A tyrosine sat beside an arginine at one end of this site, and from there a largely hydrophobic helix face stretched toward a few acidic side chains. The target was an archaeal protein containing a resolvase/invertase-type recombinase catalytic domain, and the binder was a 63-residue, three-helix miniprotein. All structures and changes in binding described here were predicted, not measured.

Target: MAKTGGDSVKAVIYARVSVRDEDVNNQINEIKAWAKERGYEIAGVFPDIDVTGASNPLERPKFKNLLSYCHDNNINTILVWDLARFGRSLPESIEALRKLLERGFKVIFTRYNLVADLNDVAGKVMIYTLLMVAELERDFMKMRVEAAKKSGKICHRPPTPIPIDEVKTLLKQGWTLKQIYSYLLGKGYLRYKVKGEERQLSYKQFVYRLNALGIRKKKVRPSG

Starting binder: SLLDELFELLKEFAKSPKTPEAVQKFVNKVLKLFKKRYGGYDDKKIKAMFKKNQKFVQKIVSQ

Computed backbone of the complex, before any changes:
Amino acid sequence: MAKTGGDSVKAVIYARVSVRDEDVNNQINEIKAWAKERGYEIAGVFPDIDVTGASNPLERPKFKNLLSYCHDNNINTILVWDLARFGRSLPESIEALRKLLERGFKVIFTRYNLVADLNDVAGKVMIYTLLMVAELERDFMKMRVEAAKKSGKICHRPPTPIPIDEVKTLLKQGWTLKQIYSYLLGKGYLRYKVKGEERQLSYKQFVYRLNALGIRKKKVRPSG
Amino acid sequence: SLLDELFELLKEFAKSPKTPEAVQKFVNKVLKLFKKRYGGYDDKKIKAMFKKNQKFVQKIVSQ
Repeated sequence: MAKTGGDSVKAVIYARVSVRDEDVNNQINEIKAWAKERGYEIAGVFPDIDVTGASNPLERPKFKNLLSYCHDNNINTILVWDLARFGRSLPESIEALRKLLERGFKVIFTRYNLVADLNDVAGKVMIYTLLMVAELERDFMKMRVEAAKKSGKICHRPPTPIPIDEVKTLLKQGWTLKQIYSYLLGKGYLRYKVKGEERQLSYKQFVYRLNALGIRKKKVRPSG
Repeated sequence: SLLDELFELLKEFAKSPKTPEAVQKFVNKVLKLFKKRYGGYDDKKIKAMFKKNQKFVQKIVSQ
């Protein structure tokens, strides 16, 4: 169906799954249901399997096919479950989104019922905010790698946020690091997630992080 | 997750009137989220990035 008299907008679905993930059909079906409820005409479905999750989304064969199809059929609307389906990392996904929007695409994140479109003020604000996140994530990862090198350890995940100003204040008030650690835990700090499971920073990791950041109470050293 | 929380804020903003007050409220919420995620790294850099992007956001909304 090339046209509708009912204000139907043509769209394509992009979906990405791991190799053995049976959820691809569920993802596509949920996007189709979302689209039907809102009157979109699905002109094509482009499922992509990413065995490593390392590839640039815009260079994947299925994504290239999607872009060519949209060009040939004058379609500018891409439906996707969420931003995580674009790329392996948050900066990579945001960069892909930016490039799509700059090419004139409208990208809809159906999980959030949220439209990314540079023709809208909300869309412009969204991409600017996401680009800021991407820059911070890159800098955050660089600082983590550098801190791990100085400590002789390789860091495999982003450092858990520590309220540094509060730590400095408590150190000035004479608190021990153990007291500060327990206090921050009690306030809900020093927690992170690994594969959806909440974990907490250990005391050893907490001290290590402060030393790596140069934020610690120096002990008086004996000569030699 | 950071992405989930950010998208909920974006969803809220998308539905709100695009006034300077609404933009300021959104930016303040995003700043809180970033301090939660990135606090303890380089707060000066985070504040500078927000100031720069806040000015851009306000300009876009006022157009």

Below, residues numbered up to 63 are the binder's, and higher numbers are the target's.

## Position 3

The first mutant had histidine in place of Leu3, a helix 1 residue packed against the target's Leu83 and Leu90. It ranked lower than the starting design. Histidine reached only Leu90, and its polar ring probably suited this greasy patch poorly.

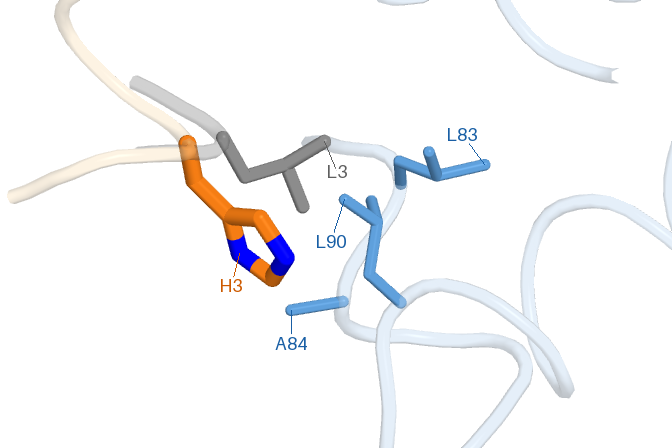
Histidine in place of Leu3 near Leu83 and Leu90, with the old side chain gray, the new one orange and target residues blue. These views use one predicted model apiece and draw its polar contacts as dashes; the text counts only contacts that most of the models share.

## Position 45

Aspartate went in place of Lys45, which formed a salt bridge from helix 3 to the target's Asp139. The predicted effect was negative. Asp45 found no stable partner and the binder shifted, plausibly because like charges repelled.

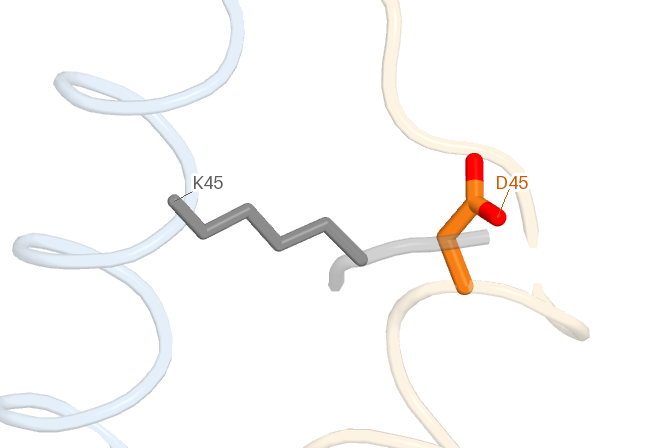
Aspartate in place of Lys45, with the old binder overlaid on the new pose.

## Position 7

Tyrosine was tried in place of Phe7, which nestled among the target's Leu83, Phe109, Tyr112 and Leu114. The mutant ranked lower. Tyr7 hydrogen-bonded to the Leu83 backbone but left Phe109 and Leu114, and Asp4 lost its salt bridge to Arg111. The hydroxyl apparently drew the ring out of its pocket.

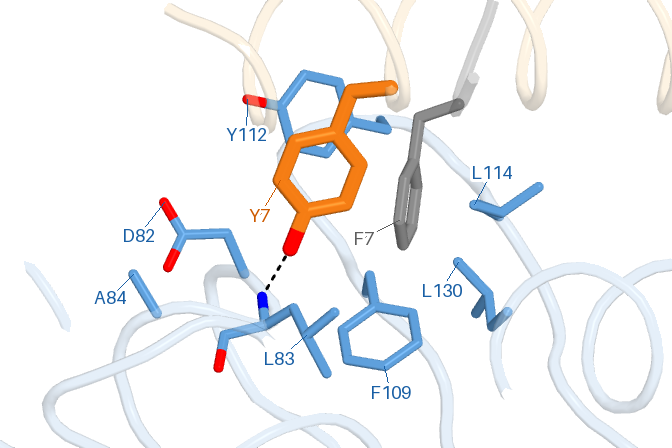
Tyrosine in place of Phe7, among Leu83, Phe109, Tyr112 and Leu114.

## Position 6

With phenylalanine in place of Leu6, which lay against the target's Leu130, the predicted effect was negative. The ring kept Leu130 and added Thr129, so the contacts did not explain the drop.

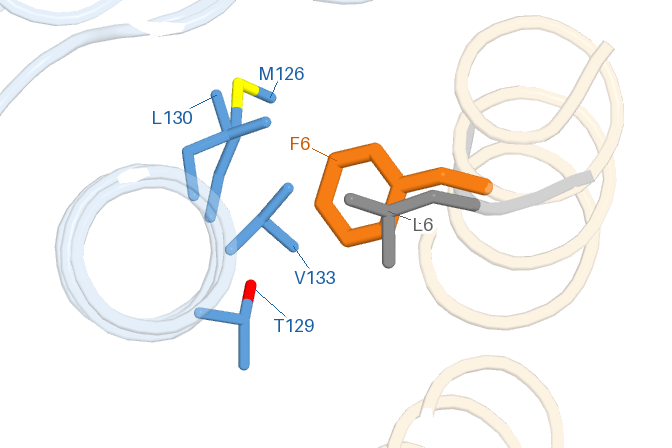
Phenylalanine in place of Leu6, near Thr129 and Leu130.

## Position 8

Lysine in place of Glu8 reversed a helix 1 charge that only grazed the target's Tyr112. The ranking hardly moved. Lys8 made no lasting contact, suggesting a peripheral position.

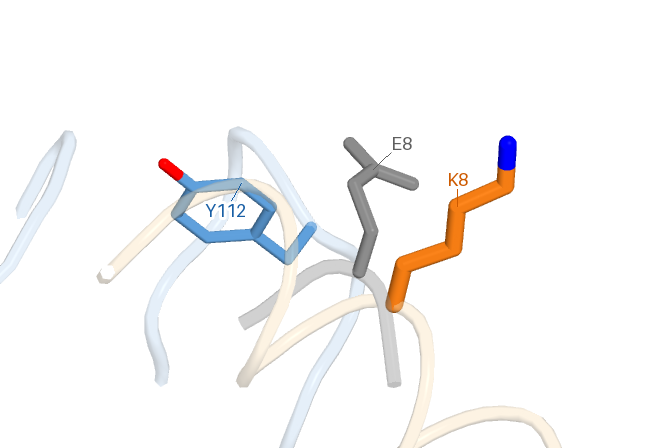
Lysine in place of Glu8, near Tyr112.

## Position 57

Helix 3 received tryptophan in place of Val57, which rested on the target's Val125. The predicted effect was neutral. Tryptophan reached Tyr128 as well, so there seemed to be room for bulk but no reward.

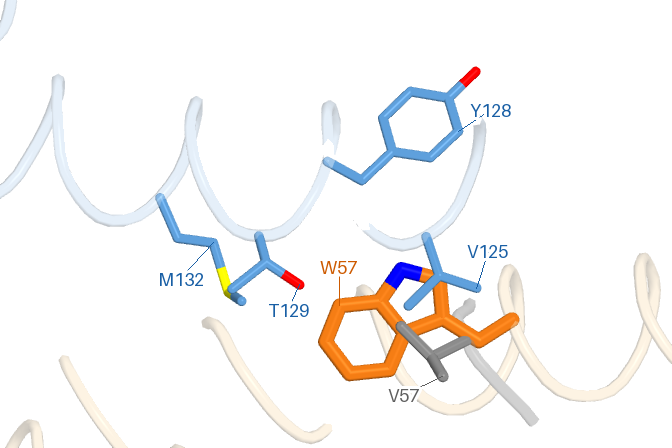
Tryptophan in place of Val57, near Val125 and Tyr128.

## Position 4

Glutamine was put in place of Asp4, which made a salt bridge to the target's Arg111 and a hydrogen bond to Tyr112. This mutant ranked lower. The neutral amide only brushed those residues, suggesting that the negative charge mattered.

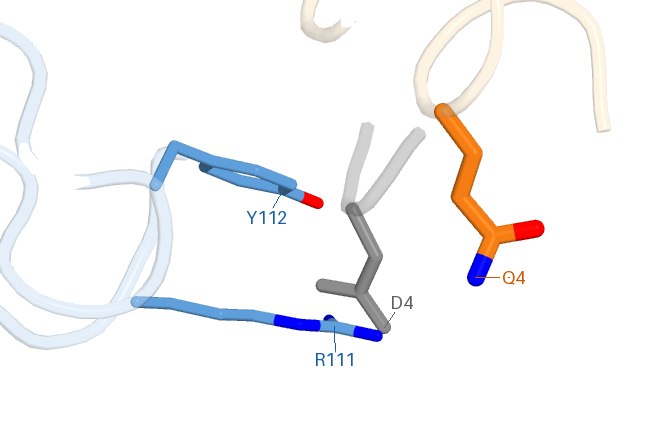
Glutamine in place of Asp4, beside Arg111 and Tyr112.

## Position 15

Aspartate went in place of Lys15, a helix 1 residue with no stable target contact. The mutant ranked higher and became the best design so far. Asp15 also stayed clear of the target, though Phe7 now reached Leu130. Any benefit was presumably indirect.

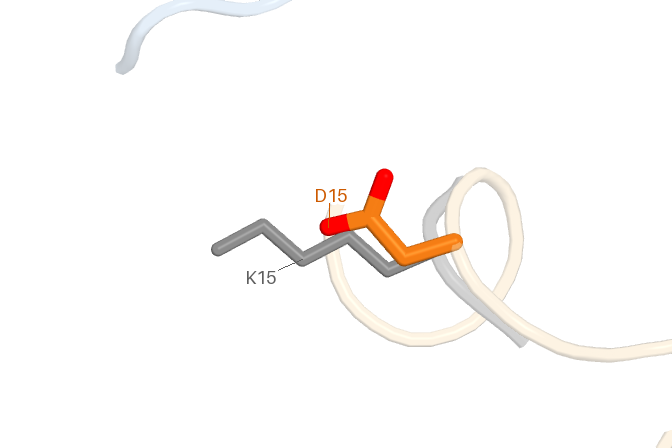
Aspartate in place of Lys15, with no target residue close enough to show.

## Position 26

Methionine in place of Phe26 removed a helix 2 ring from the target's Val125. The mutant ranked about level with the best design so far. Met26 leaned on Thr129 instead, and new helix 1 packing may have offset losses along helix 2, including Arg37's salt bridge to Glu137.

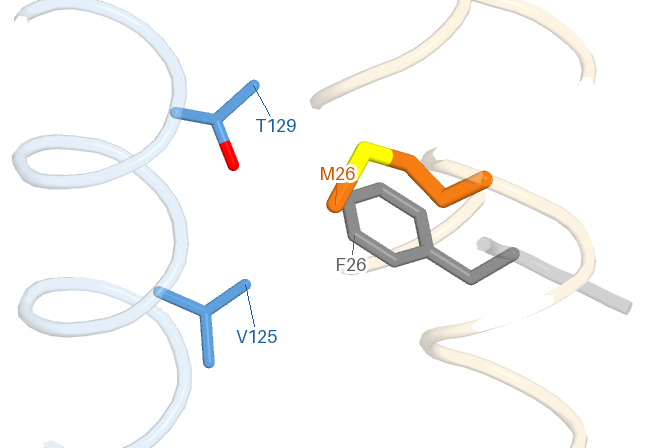
Methionine in place of Phe26, near Val125 and Thr129.

## Positions 2, 4 and 7

This mutant combined arginine in place of Leu2, asparagine in place of Asp4 and isoleucine in place of Phe7. Leu2 had skimmed the target's Leu90, Val133 and Glu137, Asp4 had held Arg111 and Tyr112, and Phe7 had filled its pocket. The predicted effect was strongly negative. Arg2 paired with Glu137, but Asn4 lost its partners and Ile7 kept only Tyr112. Those losses probably outweighed the gain, though no mutation was isolated.

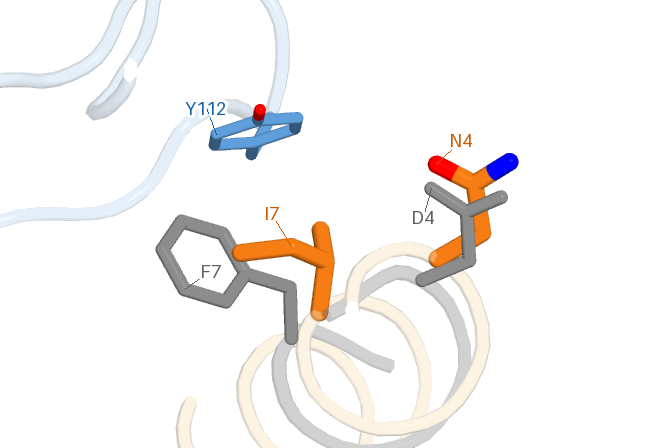
Isoleucine in place of Phe7 and asparagine in place of Asp4, near Tyr112.

## Position 60

Phenylalanine was tried in place of Ile60, which met the target's Val121 and Lys124 from the end of helix 3. It ranked lower. Those contacts survived, but Asn53 lost a hydrogen bond to Thr129, perhaps because the larger ring nudged the helix.

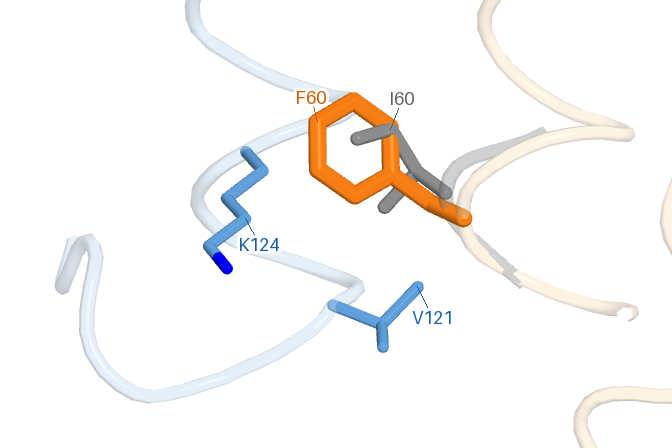
Phenylalanine in place of Ile60, beside Val121 and Lys124.

## Position 60 again

Leucine in place of Ile60 altered the same contact with Val121 and Lys124. The ranking was essentially unchanged. Leucine kept only Lys124, so modest size may have mattered more than touching Val121.

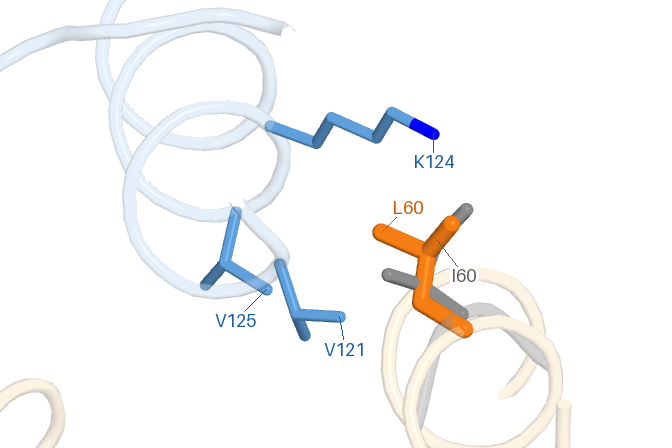
Leucine in place of Ile60, near Val121, Lys124 and Val125.

## Positions 37, 46 and 61

Tyrosine went in place of Arg37, tyrosine in place of Ile46 and leucine in place of Val61. Arg37 had paired with the target's Glu137, while Ile46 grazed Leu136 and Val61 grazed Val121. Together they ranked lower. Tyr37 moved to Pro161, the other two made no stable contact, and Asn53's hydrogen bond disappeared. The cause could not be assigned to any one mutation.

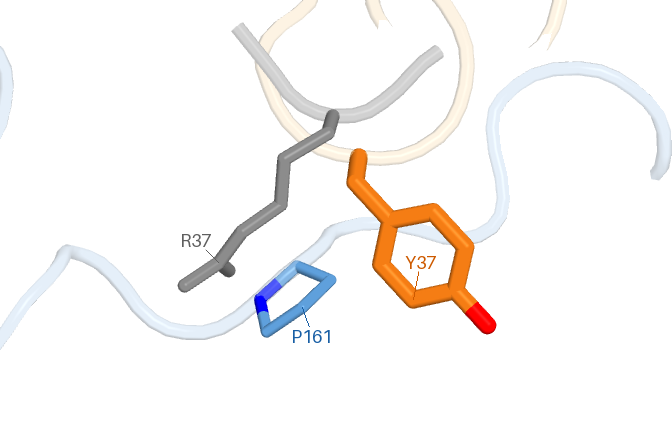
Tyrosine in place of Arg37, near Pro161.

## Positions 7, 37 and 38

Here methionine stood in place of Phe7, histidine in place of Arg37 and methionine in place of Tyr38. Phe7 had occupied the pocket and Arg37 had bridged to Glu137; Tyr38 had covered the target's Leu136, Glu137 and Phe140, hydrogen-bonding to Glu137. The net predicted effect was negligible. Met7 retained Phe109, Tyr112 and Leu114, Met38 retained Glu137 and Phe140, and His37 lost contact. Flexible methionines apparently preserved enough packing, and the salt bridge looked dispensable.

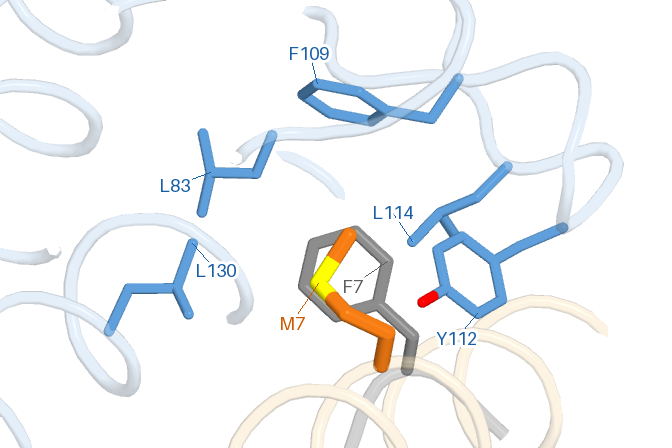
Methionine in place of Phe7, among Leu83, Phe109, Tyr112 and Leu114.

## Position 4 again

Glutamate in place of Asp4 lengthened the acid that engaged the target's Arg111 and Tyr112. The mutant ranked about the same. It kept the salt bridge without the hydrogen bond, which, given glutamine's result, pointed to charge as the important feature.

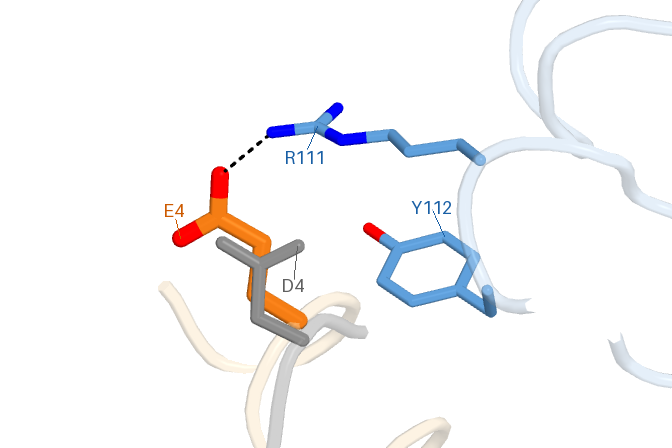
Glutamate in place of Asp4, beside Arg111 and Tyr112.

## Position 56

Isoleucine was put in place of Phe56, which lay on the target's Tyr128 from helix 3. The predicted effect was positive, making this the best design so far, with Asp15 retained. Ile56 still met Tyr128, while Leu6 gained Val133, Leu10 gained Leu130 and Phe26 gained Thr129. Other contacts were lost, but the smaller side chain may have let the helices settle better.

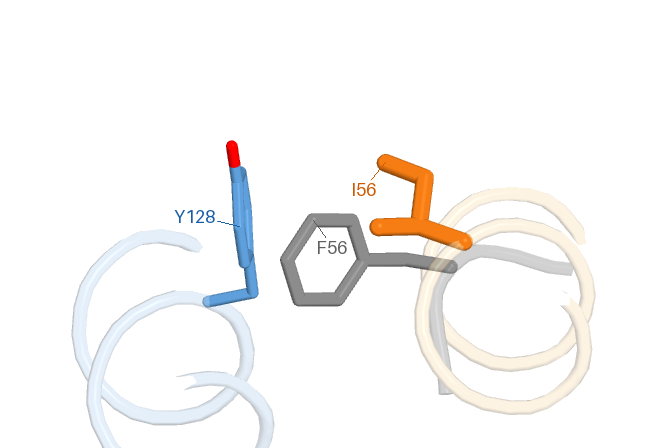
Isoleucine in place of Phe56, against Tyr128.

## Positions 2, 27 and 45

Methionine went in place of Leu2, leucine in place of Val27 and tyrosine in place of Lys45. Leu2 had brushed the target's Leu90, Val27 had no stable contact, and Lys45 had paired with Asp139. The combination ranked higher and was carried forward. Tyr45 packed against Leu136 and Asp139 and hydrogen-bonded to the latter, while Met2 and Leu27 made only glancing contacts. Asn53 also regained its bond to Thr129. Tyrosine's mix of packing and hydrogen bonding may have helped, but it was not tested alone.

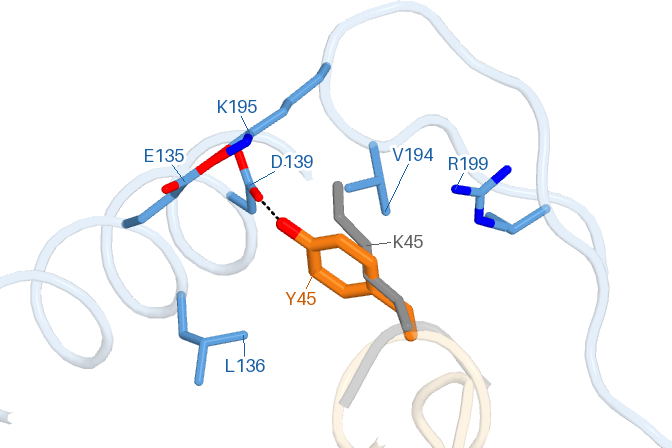
Tyrosine in place of Lys45, near Glu135, Leu136 and Asp139.

## Position 49

Glutamine was tried in place of Met49, which spanned the target's Met132, Glu135 and Leu136. No clear change was predicted. Gln49 kept only Leu136, suggesting that the other contacts contributed little.

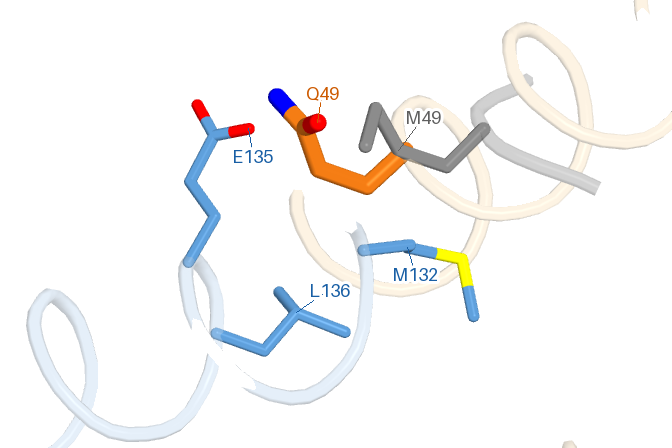
Glutamine in place of Met49, near Met132, Glu135 and Leu136.

## The resulting design

The best design overall carried Met2, Asp15, Leu27, Tyr45 and Ile56. It ranked far higher than the start, with a confidently predicted interface.

Final binder: SMLDELFELLKEFADSPKTPEAVQKFLNKVLKLFKKRYGGYDDKYIKAMFKKNQKIVQKIVSQ

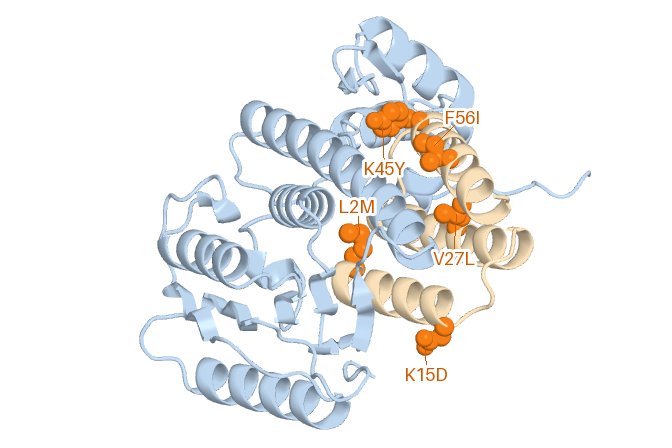
The final complex, with the target pale blue, the binder pale orange and the mutated side chains as orange spheres.

## What the target wanted

The predictions favored an acid at binder position 4, facing the target's Arg111, and a nonpolar side chain at 7 that reached Phe109 and Leu114: phenylalanine, or possibly methionine. Leucine was preferred at 3 and 6. Along the target's helix, the binder's Leu10, Phe13, Phe34, Tyr41 and Phe50 supplied packing, although they were never varied.

On helix 3, the predictions favored isoleucine at 56, isoleucine or leucine at 60, and a hydrogen-bond donor at 45 facing Asp139. Away from the interface, aspartate was preferred to lysine at 15. They disfavored polar rings at 3 and 7, a neutral amide at 4, an acid at 45, and phenylalanine at 6 or 60. Extra contacts alone did not reliably improve predicted binding.